# Fitting a nanobody to a Roadblock/LAMTOR2 domain

How does a binder cover a greasy patch without stranding the polar groups around it? That is the problem posed by this Roadblock/LAMTOR2 domain-containing protein from unclassified Deltaproteobacteria, where hydrophobic side chains on strands and helices lie beside loops bearing amides and acids. Every structure and binding effect described here is a computed prediction, not a measurement.

The target sequence: MDQETLRQVHNILHSIVRQGMGRVGFMLNQNGRLIAHVGSSPSFHPQARFSEMTEGEEGENVYMSGIEDRYIVGVVFGELVTMETVRDAVEAARPQLTQVLSPYLPR

The starting nanobody: QVQLVESGGGLVQAEGSLRLSCLVSGDVYGYIYLGWYRQAPGKQREFVARITFGGVTEYADSVRGRFTISKDNSKKTLYLQMGSLQPEDTAVYYCRLSNLRSYWGQGTQVTVSS

Backbone model:
């Protein structure tokens, strides 16, 4: 993924985290590899493979949503934040994220 | 609460087939992968197969070419089609959902007679 696209993805992830009251915004490819992330939390360990992010502190949840079966956008959030708040932030950003990712999505 | 419920196990003769199902229910908002593991008597639980959100599959060498993992997101169901079953496939089979935590089913017994 080229540098400009990654920059735009980081900006969108920042917006998702801010609007969703999250702690971490991240994106994986379809193999489960971390492409981009913003923020930090006790549960989130930015490894080369997401499967290595298996344990964290209690009181954190994760929301994940697919982008055309090619990418996963995700948000780590605390227990005082509802899943609905996070989901709404992701859905609001989906058009922008899909547009930025369009060169890498199937036609 | 997240619950995983396996079904489809049973007694089958060698070279036979079975299809396992795992129904995922509860407050599941995302996962990295869904997978199958198995545990034979006196052995450690071992990996069988997994499928990522994007549909990428991985198999243990011992089942590659004989087993097929698949999923149906609309039904929240994970499948394992097991073919060419051998006595060494006898085990309790467990479904796993992985995100920041791992969730396990209670298991379903598969017994392959010679």
């Amino acid at each position: 993924m080229d540098q400009e696209t990654l920059r735009q993805v980081h900006n969108i992830l920042h917006s998702i985290v801010r609007q969703g009251m999250g702690r971490v915004g991240f994106m994986l490819n379809q193999n489960g590899r971390l492409i981009a992330h913003v923020g930090s939390s006790p549960s989130f360990h930015p490894q080369a493979r997401f499967s290595e992010m298996t344990e964290g502190e209690e009181g954190e949840n994760v929301y994940m949503s697919g982008i055309e079966d090619r990418y996963i956008v995700g948000v780590v959030f605390g227990e005082l934040v509802t899943m609905e708040t996070v989901r709404d932030a992701v859905e609001a950003a989906r058009p922008q994220l899909t547009q930025v990712l369009s060169p890498y999505l199937p036609r | 609460q997240v619950q995983l419920v396996e079904s489809g196990g049973g007694l089958v003769q060698a070279e036979g087939s079975l299809r396992l199902s795992c129904l995922v229910s509860g407050d599941v908002y995302g996962y990295i992968y869904l997978g199958w593991y198995r545990q034979a008597p006196g052995k450690q639980r071992e990996f069988v197969a997994r499928i990522t959100f994007g549909g990428v599959t991985e198999y243990a060498d011992s089942v590659r070419g004989r087993f097929t993992i698949s999923k149906d997101n609309s039904k929240k169901t994970l499948y394992l089609q097991m073919g060419s079953l051998q006595p060494e496939d006898t085990a309790v089979y467990y479904c796993r959902l992985s995100n920041l935590r791992s969730y396990w089913g209670q298991g379903t017994q598969v017994t392959v007679s010679s």

Numbering runs sequentially along each chain, without an antibody scheme. All substitutions are in the nanobody, and each mutant is built on and compared with the running best, initially the starting design.

## Threonine 52 to glutamine, glycine 54 to glutamine

This mutant underperforms in silico. In CDR2, Thr52 hydrogen-bonds to the backbone of target Gln30, while Gly54 skims target Gln30 and Asp69. The mutant cannot be placed reliably, perhaps because longer side chains crowd these loops.

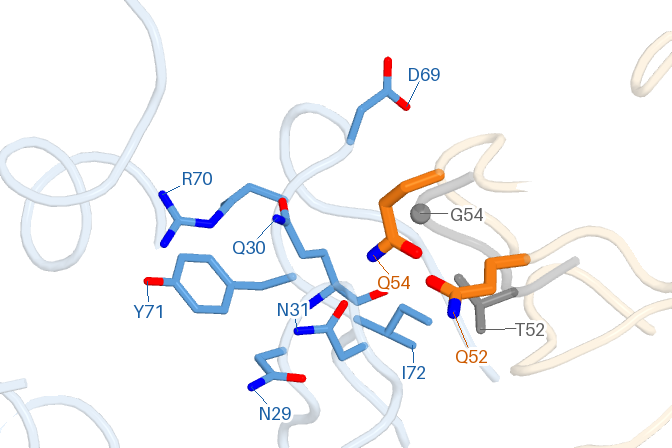
Glutamines 52 and 54 near target Gln30, Asn31 and Asp69, with old side chains gray, new ones orange and target residues blue. Throughout, dashed lines are the polar contacts of just the one model drawn; the discussion ignores those that don't recur across predictions.

## Phenylalanine 53 to glycine, leucine 100 to histidine

Binding is predicted to weaken sharply. Phe53 in CDR2 rests on target Gly66 and Ile72, and Leu100 in CDR3 on target Phe50, Val62 and Val76. Removing one hydrophobic side chain and making the other polar plausibly explains why no dependable pose emerges.

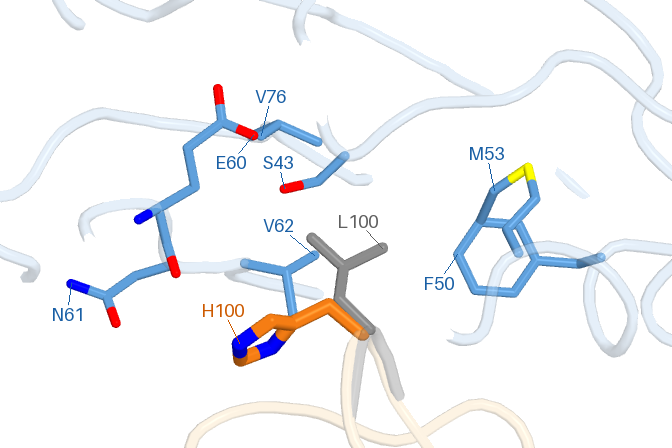
Leucine 100 to histidine, laid onto the earlier pose, near target Phe50, Val62 and Val76.

## Valine 56 to glutamine, asparagine 99 to tryptophan

The pair underperforms in silico. Val56 in CDR2 leans on target Gln30, and Asn99 in CDR3 on target Met64. The mutant's placement is uncertain; tryptophan may be too bulky, though either substitution could be responsible.

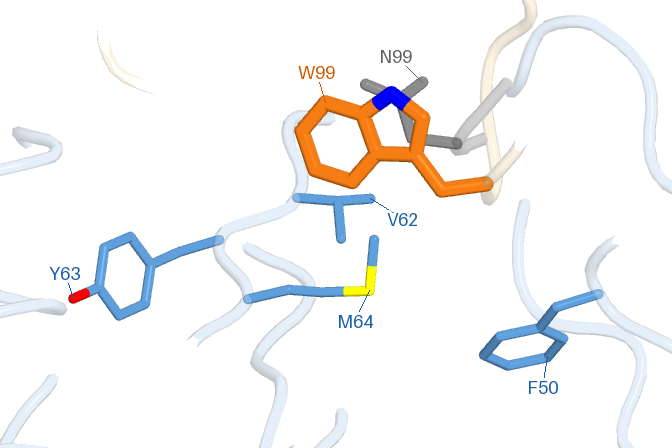
Asparagine 99 to tryptophan beside target Val62, Tyr63 and Met64.

## Tyrosine 29 to proline, valine 56 to alanine

Together these are predicted to strengthen binding, and both enter the running best. In CDR1, Pro29 gives up tyrosine's packing against target Tyr63 and Met83 but keeps the backbone hydrogen bond to target Met64. Ala56 leaves target Gln30 and just grazes Asn31.

Elsewhere, nanobody Asp27 gains a salt bridge to target Arg87, Thr52 switches its hydrogen bond to target Asn31, and Gly54 bonds backbone to backbone with target Gln30. Smaller side chains may let both loops settle, although neither substitution can claim the credit alone.

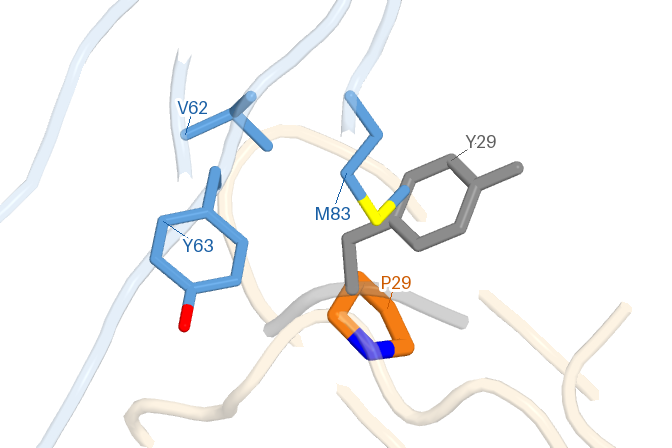
Tyrosine 29 to proline near target Tyr63 and Met83.

## Serine 102 to arginine

Predicted binding is essentially unchanged, so the running best stays. Ser102 in CDR3 hydrogen-bonds to target Glu55, whereas arginine only brushes it, forming no salt bridge despite the opposite charge. New packing between nanobody Pro29 and target Met83 may offset the loss.

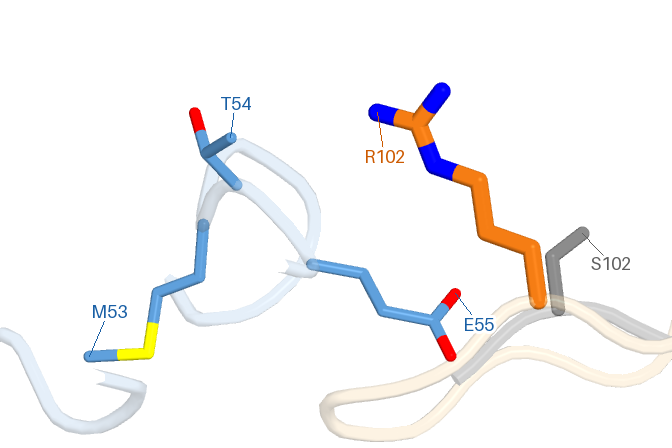
Serine 102 to arginine beside target Thr54 and Glu55.

## Threonine 52 to serine, leucine 100 to phenylalanine

In silico, this combination underperforms. Serine loses threonine's hydrogen bond and packing with target Asn31. Phe100 keeps leucine's contacts with target Phe50, Met53 and Val62, adding Ser43, Val76 and a backbone bond to Gly56. However, nanobody Arg101 loses its bond to target Asn61, and the extra packing may not repay the polar losses.

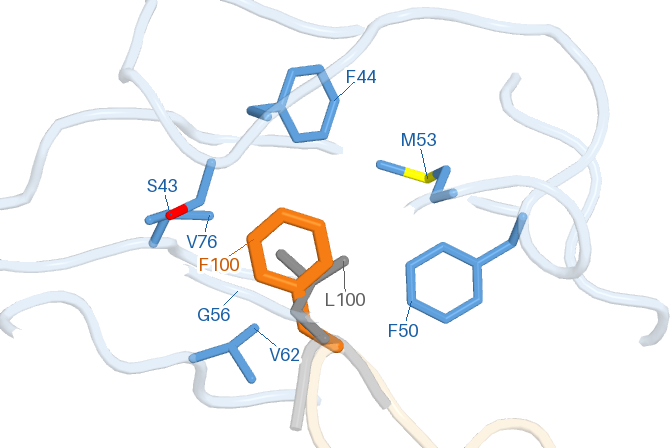
Leucine 100 to phenylalanine among target Ser43, Phe50, Met53, Val62 and Val76.

## Aspartate 27 to isoleucine

The substitution is predicted to weaken binding. Isoleucine cannot replace the salt bridge from CDR1 to target Arg87, and makes only glancing contact with target Met83 and Glu84. The lost charge pair is the likely cost.

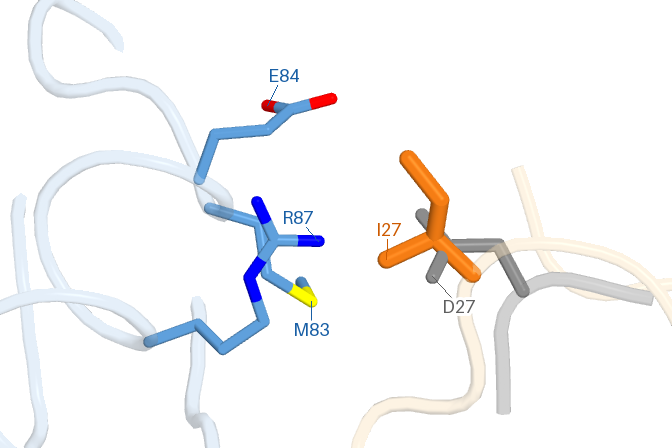
Aspartate 27 to isoleucine near target Met83, Glu84 and Arg87.

## Alanine 56 to glycine, arginine 101 to leucine

This mutant underperforms the running best in silico. Glycine drops alanine's faint contact with target Asn31. In CDR3, Leu101 lies against target Gly56 but cannot supply arginine's hydrogen bond to target Asn61, suggesting that this spot prefers a donor.

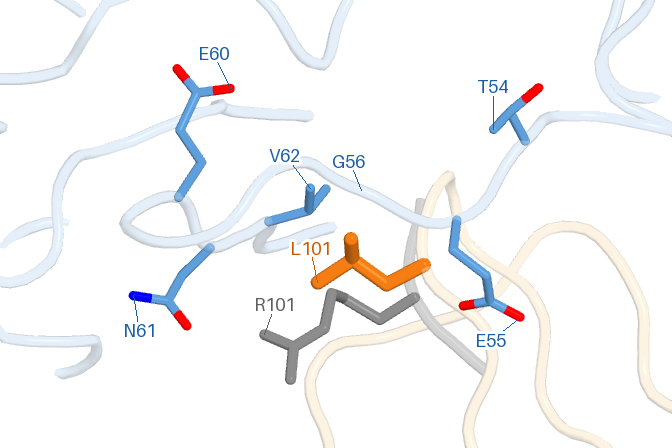
Arginine 101 to leucine near target Gly56 and Asn61.

## Arginine 101 to lysine

Lysine outperforms arginine in silico and joins the running best. It keeps the positive charge but hydrogen-bonds to the backbone of target Glu60 instead of to Asn61. Neighboring Leu100 now also reaches target Phe26, so the slimmer side chain may help CDR3 seat itself.

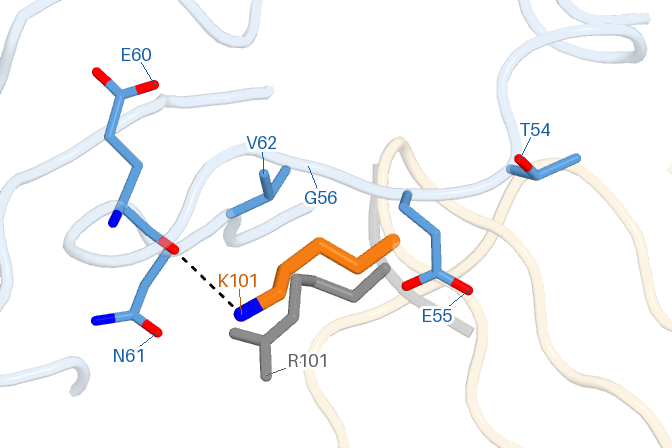
Arginine 101 to lysine beside target Glu60 and Asn61.

## Alanine 56 to glycine, serine 102 to alanine

Weaker binding is predicted here. Position 56 still grazes target Asn31, but Ala102 lacks the hydroxyl that now bonds serine to the backbone of target Thr54. Although nanobody Lys101 gains a bond to target Asn61, the missing hydroxyl or glycine's flexibility may cost more.

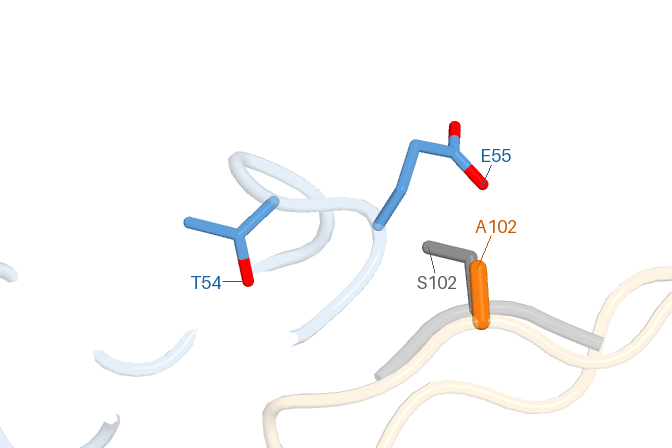
Serine 102 to alanine beside target Thr54 and Glu55.

## Glycine 54 to histidine, lysine 101 to histidine

The double histidine mutant underperforms heavily in silico. Gly54 and Lys101 hydrogen-bond to the backbones of target Gln30 and Glu60, respectively, and replacing them leaves no trustworthy pose. A ring may crowd the first site or lack lysine's reach at the second.

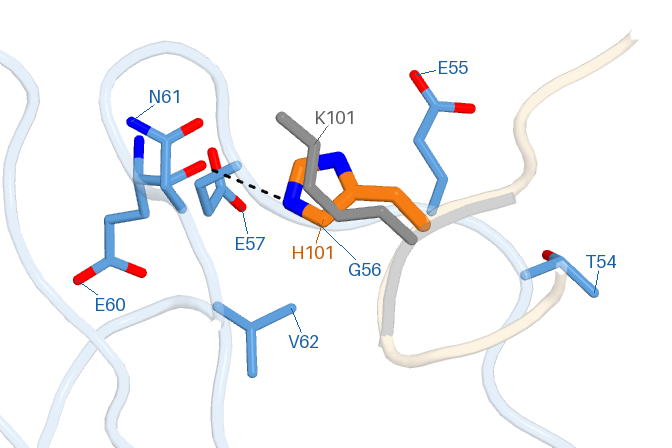
Lysine 101 to histidine near target Glu60 and Asn61.

## Valine 28 to isoleucine, glycine 30 to valine

These CDR1 substitutions are predicted to weaken binding greatly. Ile28 loses valine's light touch on target Met83. Where glycine only skimmed target Met64, Val30 presses against Met64, Ser65 and Ile72. The added bulk appears to displace the loop: nanobody Asp27 loses target Met83 and Arg87, and Pro29 loses its backbone bond to target Met64.

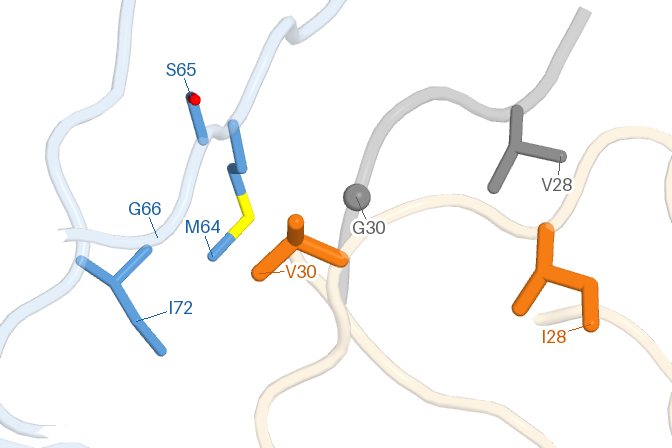
Valine 28 to isoleucine and glycine 30 to valine, with target Met64, Ser65 and Ile72.

## Phenylalanine 53 to tyrosine, leucine 100 to valine

Modest as it looks, this mutant underperforms by a wide margin in silico. Tyr53 retains phenylalanine's contacts with target Gln30, Gly66, Asp69 and Ile72. The shorter Val100 picks up target Ser43 but loses Phe26 and the backbone bond to Gly56. Those losses may matter, though tyrosine's hydroxyl could also be unwelcome.

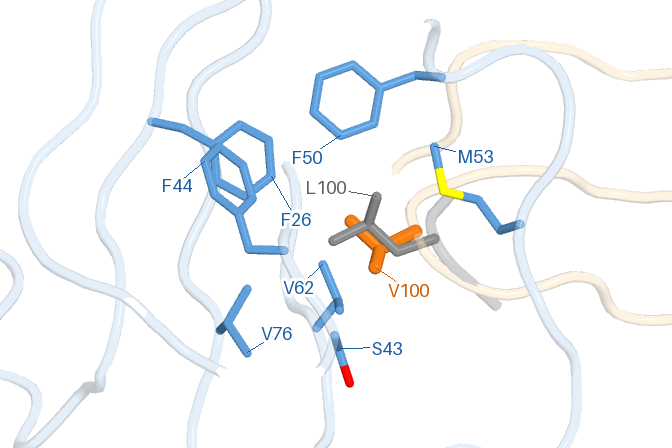
Leucine 100 to valine among target Phe26, Phe50, Met53 and Val62.

## Threonine 52 to isoleucine

This single substitution is predicted to weaken binding substantially. Isoleucine still lies against target Asn31 but cannot hydrogen-bond to it, and new bonds from CDR3 to target Asn61 and Glu55 do not compensate. Since the serine and glutamine mutants also lost ground, the site probably favors threonine's combination of hydroxyl and compact, branched shape.

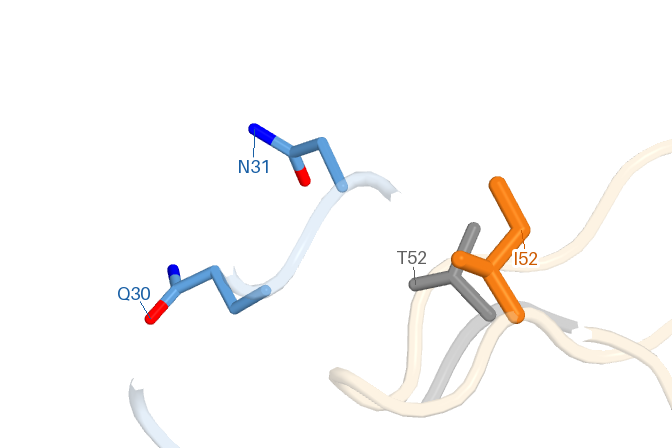
Threonine 52 to isoleucine beside target Gln30 and Asn31.

## Phenylalanine 53 to isoleucine, asparagine 99 to isoleucine

Predicted binding weakens markedly. Phe53 spreads over target Gln30, Gly66, Asp69 and Ile72, while Asn99 fits against target Val62 and Met64. With isoleucines, the pose is unresolved, hinting that hydrophobicity cannot stand in for shape.

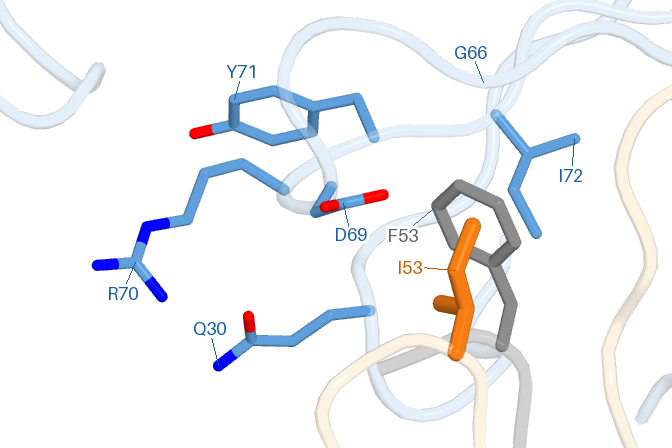
Phenylalanine 53 to isoleucine near target Gln30, Gly66, Asp69 and Ile72.

## Isoleucine 32 to aspartate, asparagine 99 to leucine

The mutant underperforms severely in silico. Ile32 in CDR1 nestles among target Leu28, Phe50 and Met64, beside the surface Asn99 covers. No convincing complex emerges. Burying a carboxylate there would be costly, although Leu99 may contribute too.

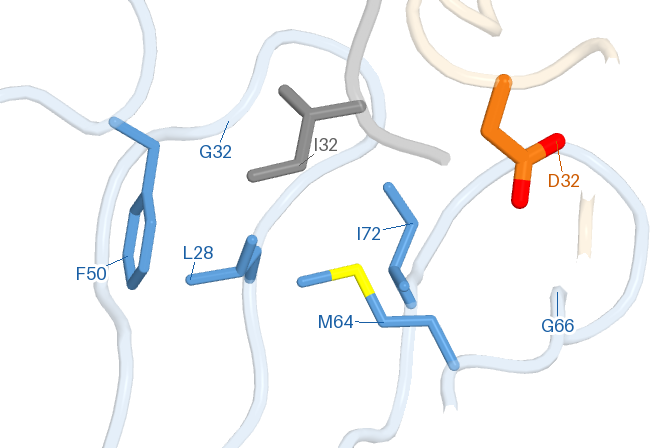
Isoleucine 32 to aspartate, laid onto the earlier pose, near target Leu28, Phe50 and Met64.

## Glycine 30 to tryptophan, serine 102 to glutamine

A large weakening of binding is predicted. Trp30 lies across target Met64, Ser65 and Gly66, and Gln102 loses serine's bond to target Thr54. Nanobody Arg96 gains a salt bridge to target Glu55, but Asp27 and Pro29 lose the same anchors as in the Val30 mutant, again suggesting crowding at position 30.

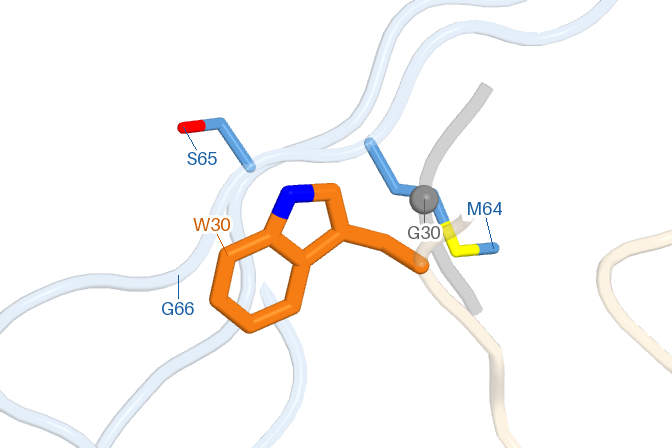
Glycine 30 to tryptophan against target Met64, Ser65 and Gly66.

## Isoleucine 32 to leucine, serine 102 to asparagine

This pair outperforms the running best in silico, and both substitutions are kept. Leu32 stays on target Phe50 while trading Leu28 and Met64 for Asn31 and Gly32. Asn102 hydrogen-bonds to target Glu55 instead of Thr54. Nanobody Asn99 gains a bond to the backbone of target Val62, and Lys101 one to target Asn61, though Leu100 loses target Phe26. The richer polar network may explain the gain, but the substitutions' contributions cannot be separated.

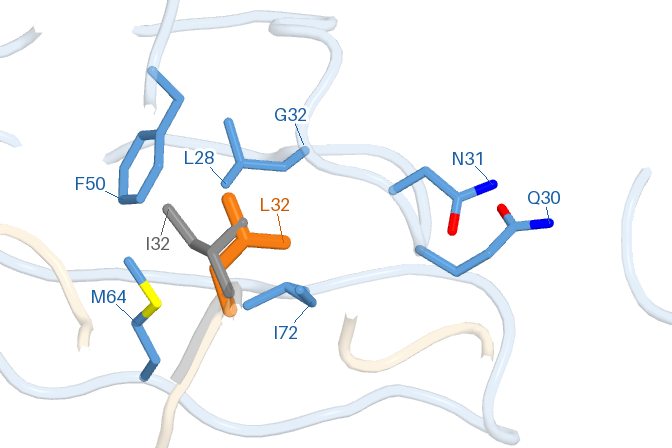
Isoleucine 32 to leucine near target Asn31, Gly32 and Phe50.

## What this target wants from a binder

The best design overall carries Pro29, Leu32, Ala56, Lys101 and Asn102. It far outperforms the start in silico, with a confidently modelled interface.

Its sequence: QVQLVESGGGLVQAEGSLRLSCLVSGDVPGYLYLGWYRQAPGKQREFVARITFGGATEYADSVRGRFTISKDNSKKTLYLQMGSLQPEDTAVYYCRLSNLKNYWGQGTQVTVSS

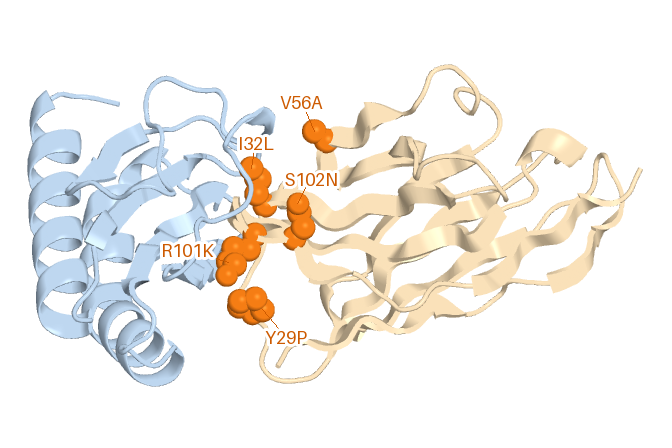
The final complex, with the target pale blue, the nanobody pale orange and side chains that differ from the start as orange spheres.

The predictions favor well-fitted hydrophobic side chains: Leu32 and Leu100 against target Phe50, and the Phe53 ring over target Gly66 and Ile72. Around them, they favor an acid at 27 for target Arg87, threonine at 52 for target Asn31, a small amide at 99 beside target Val62, lysine at 101 for target Glu60 and Asn61, and a short hydrogen-bond donor at 102 near target Glu55.

Backbone bonds from Pro29, Gly54 and Leu100 to target Met64, Gln30 and Gly56 complete the interface. The predictions argue against bulk at glycines 30 and 54, polar or charged groups in the hydrophobic patch, and trading a hydrogen bond or salt bridge for grease. The evidence is clearest at 27, 52 and 101, where single substitutions shift the outcome; the other preferences are inferred largely from paired changes.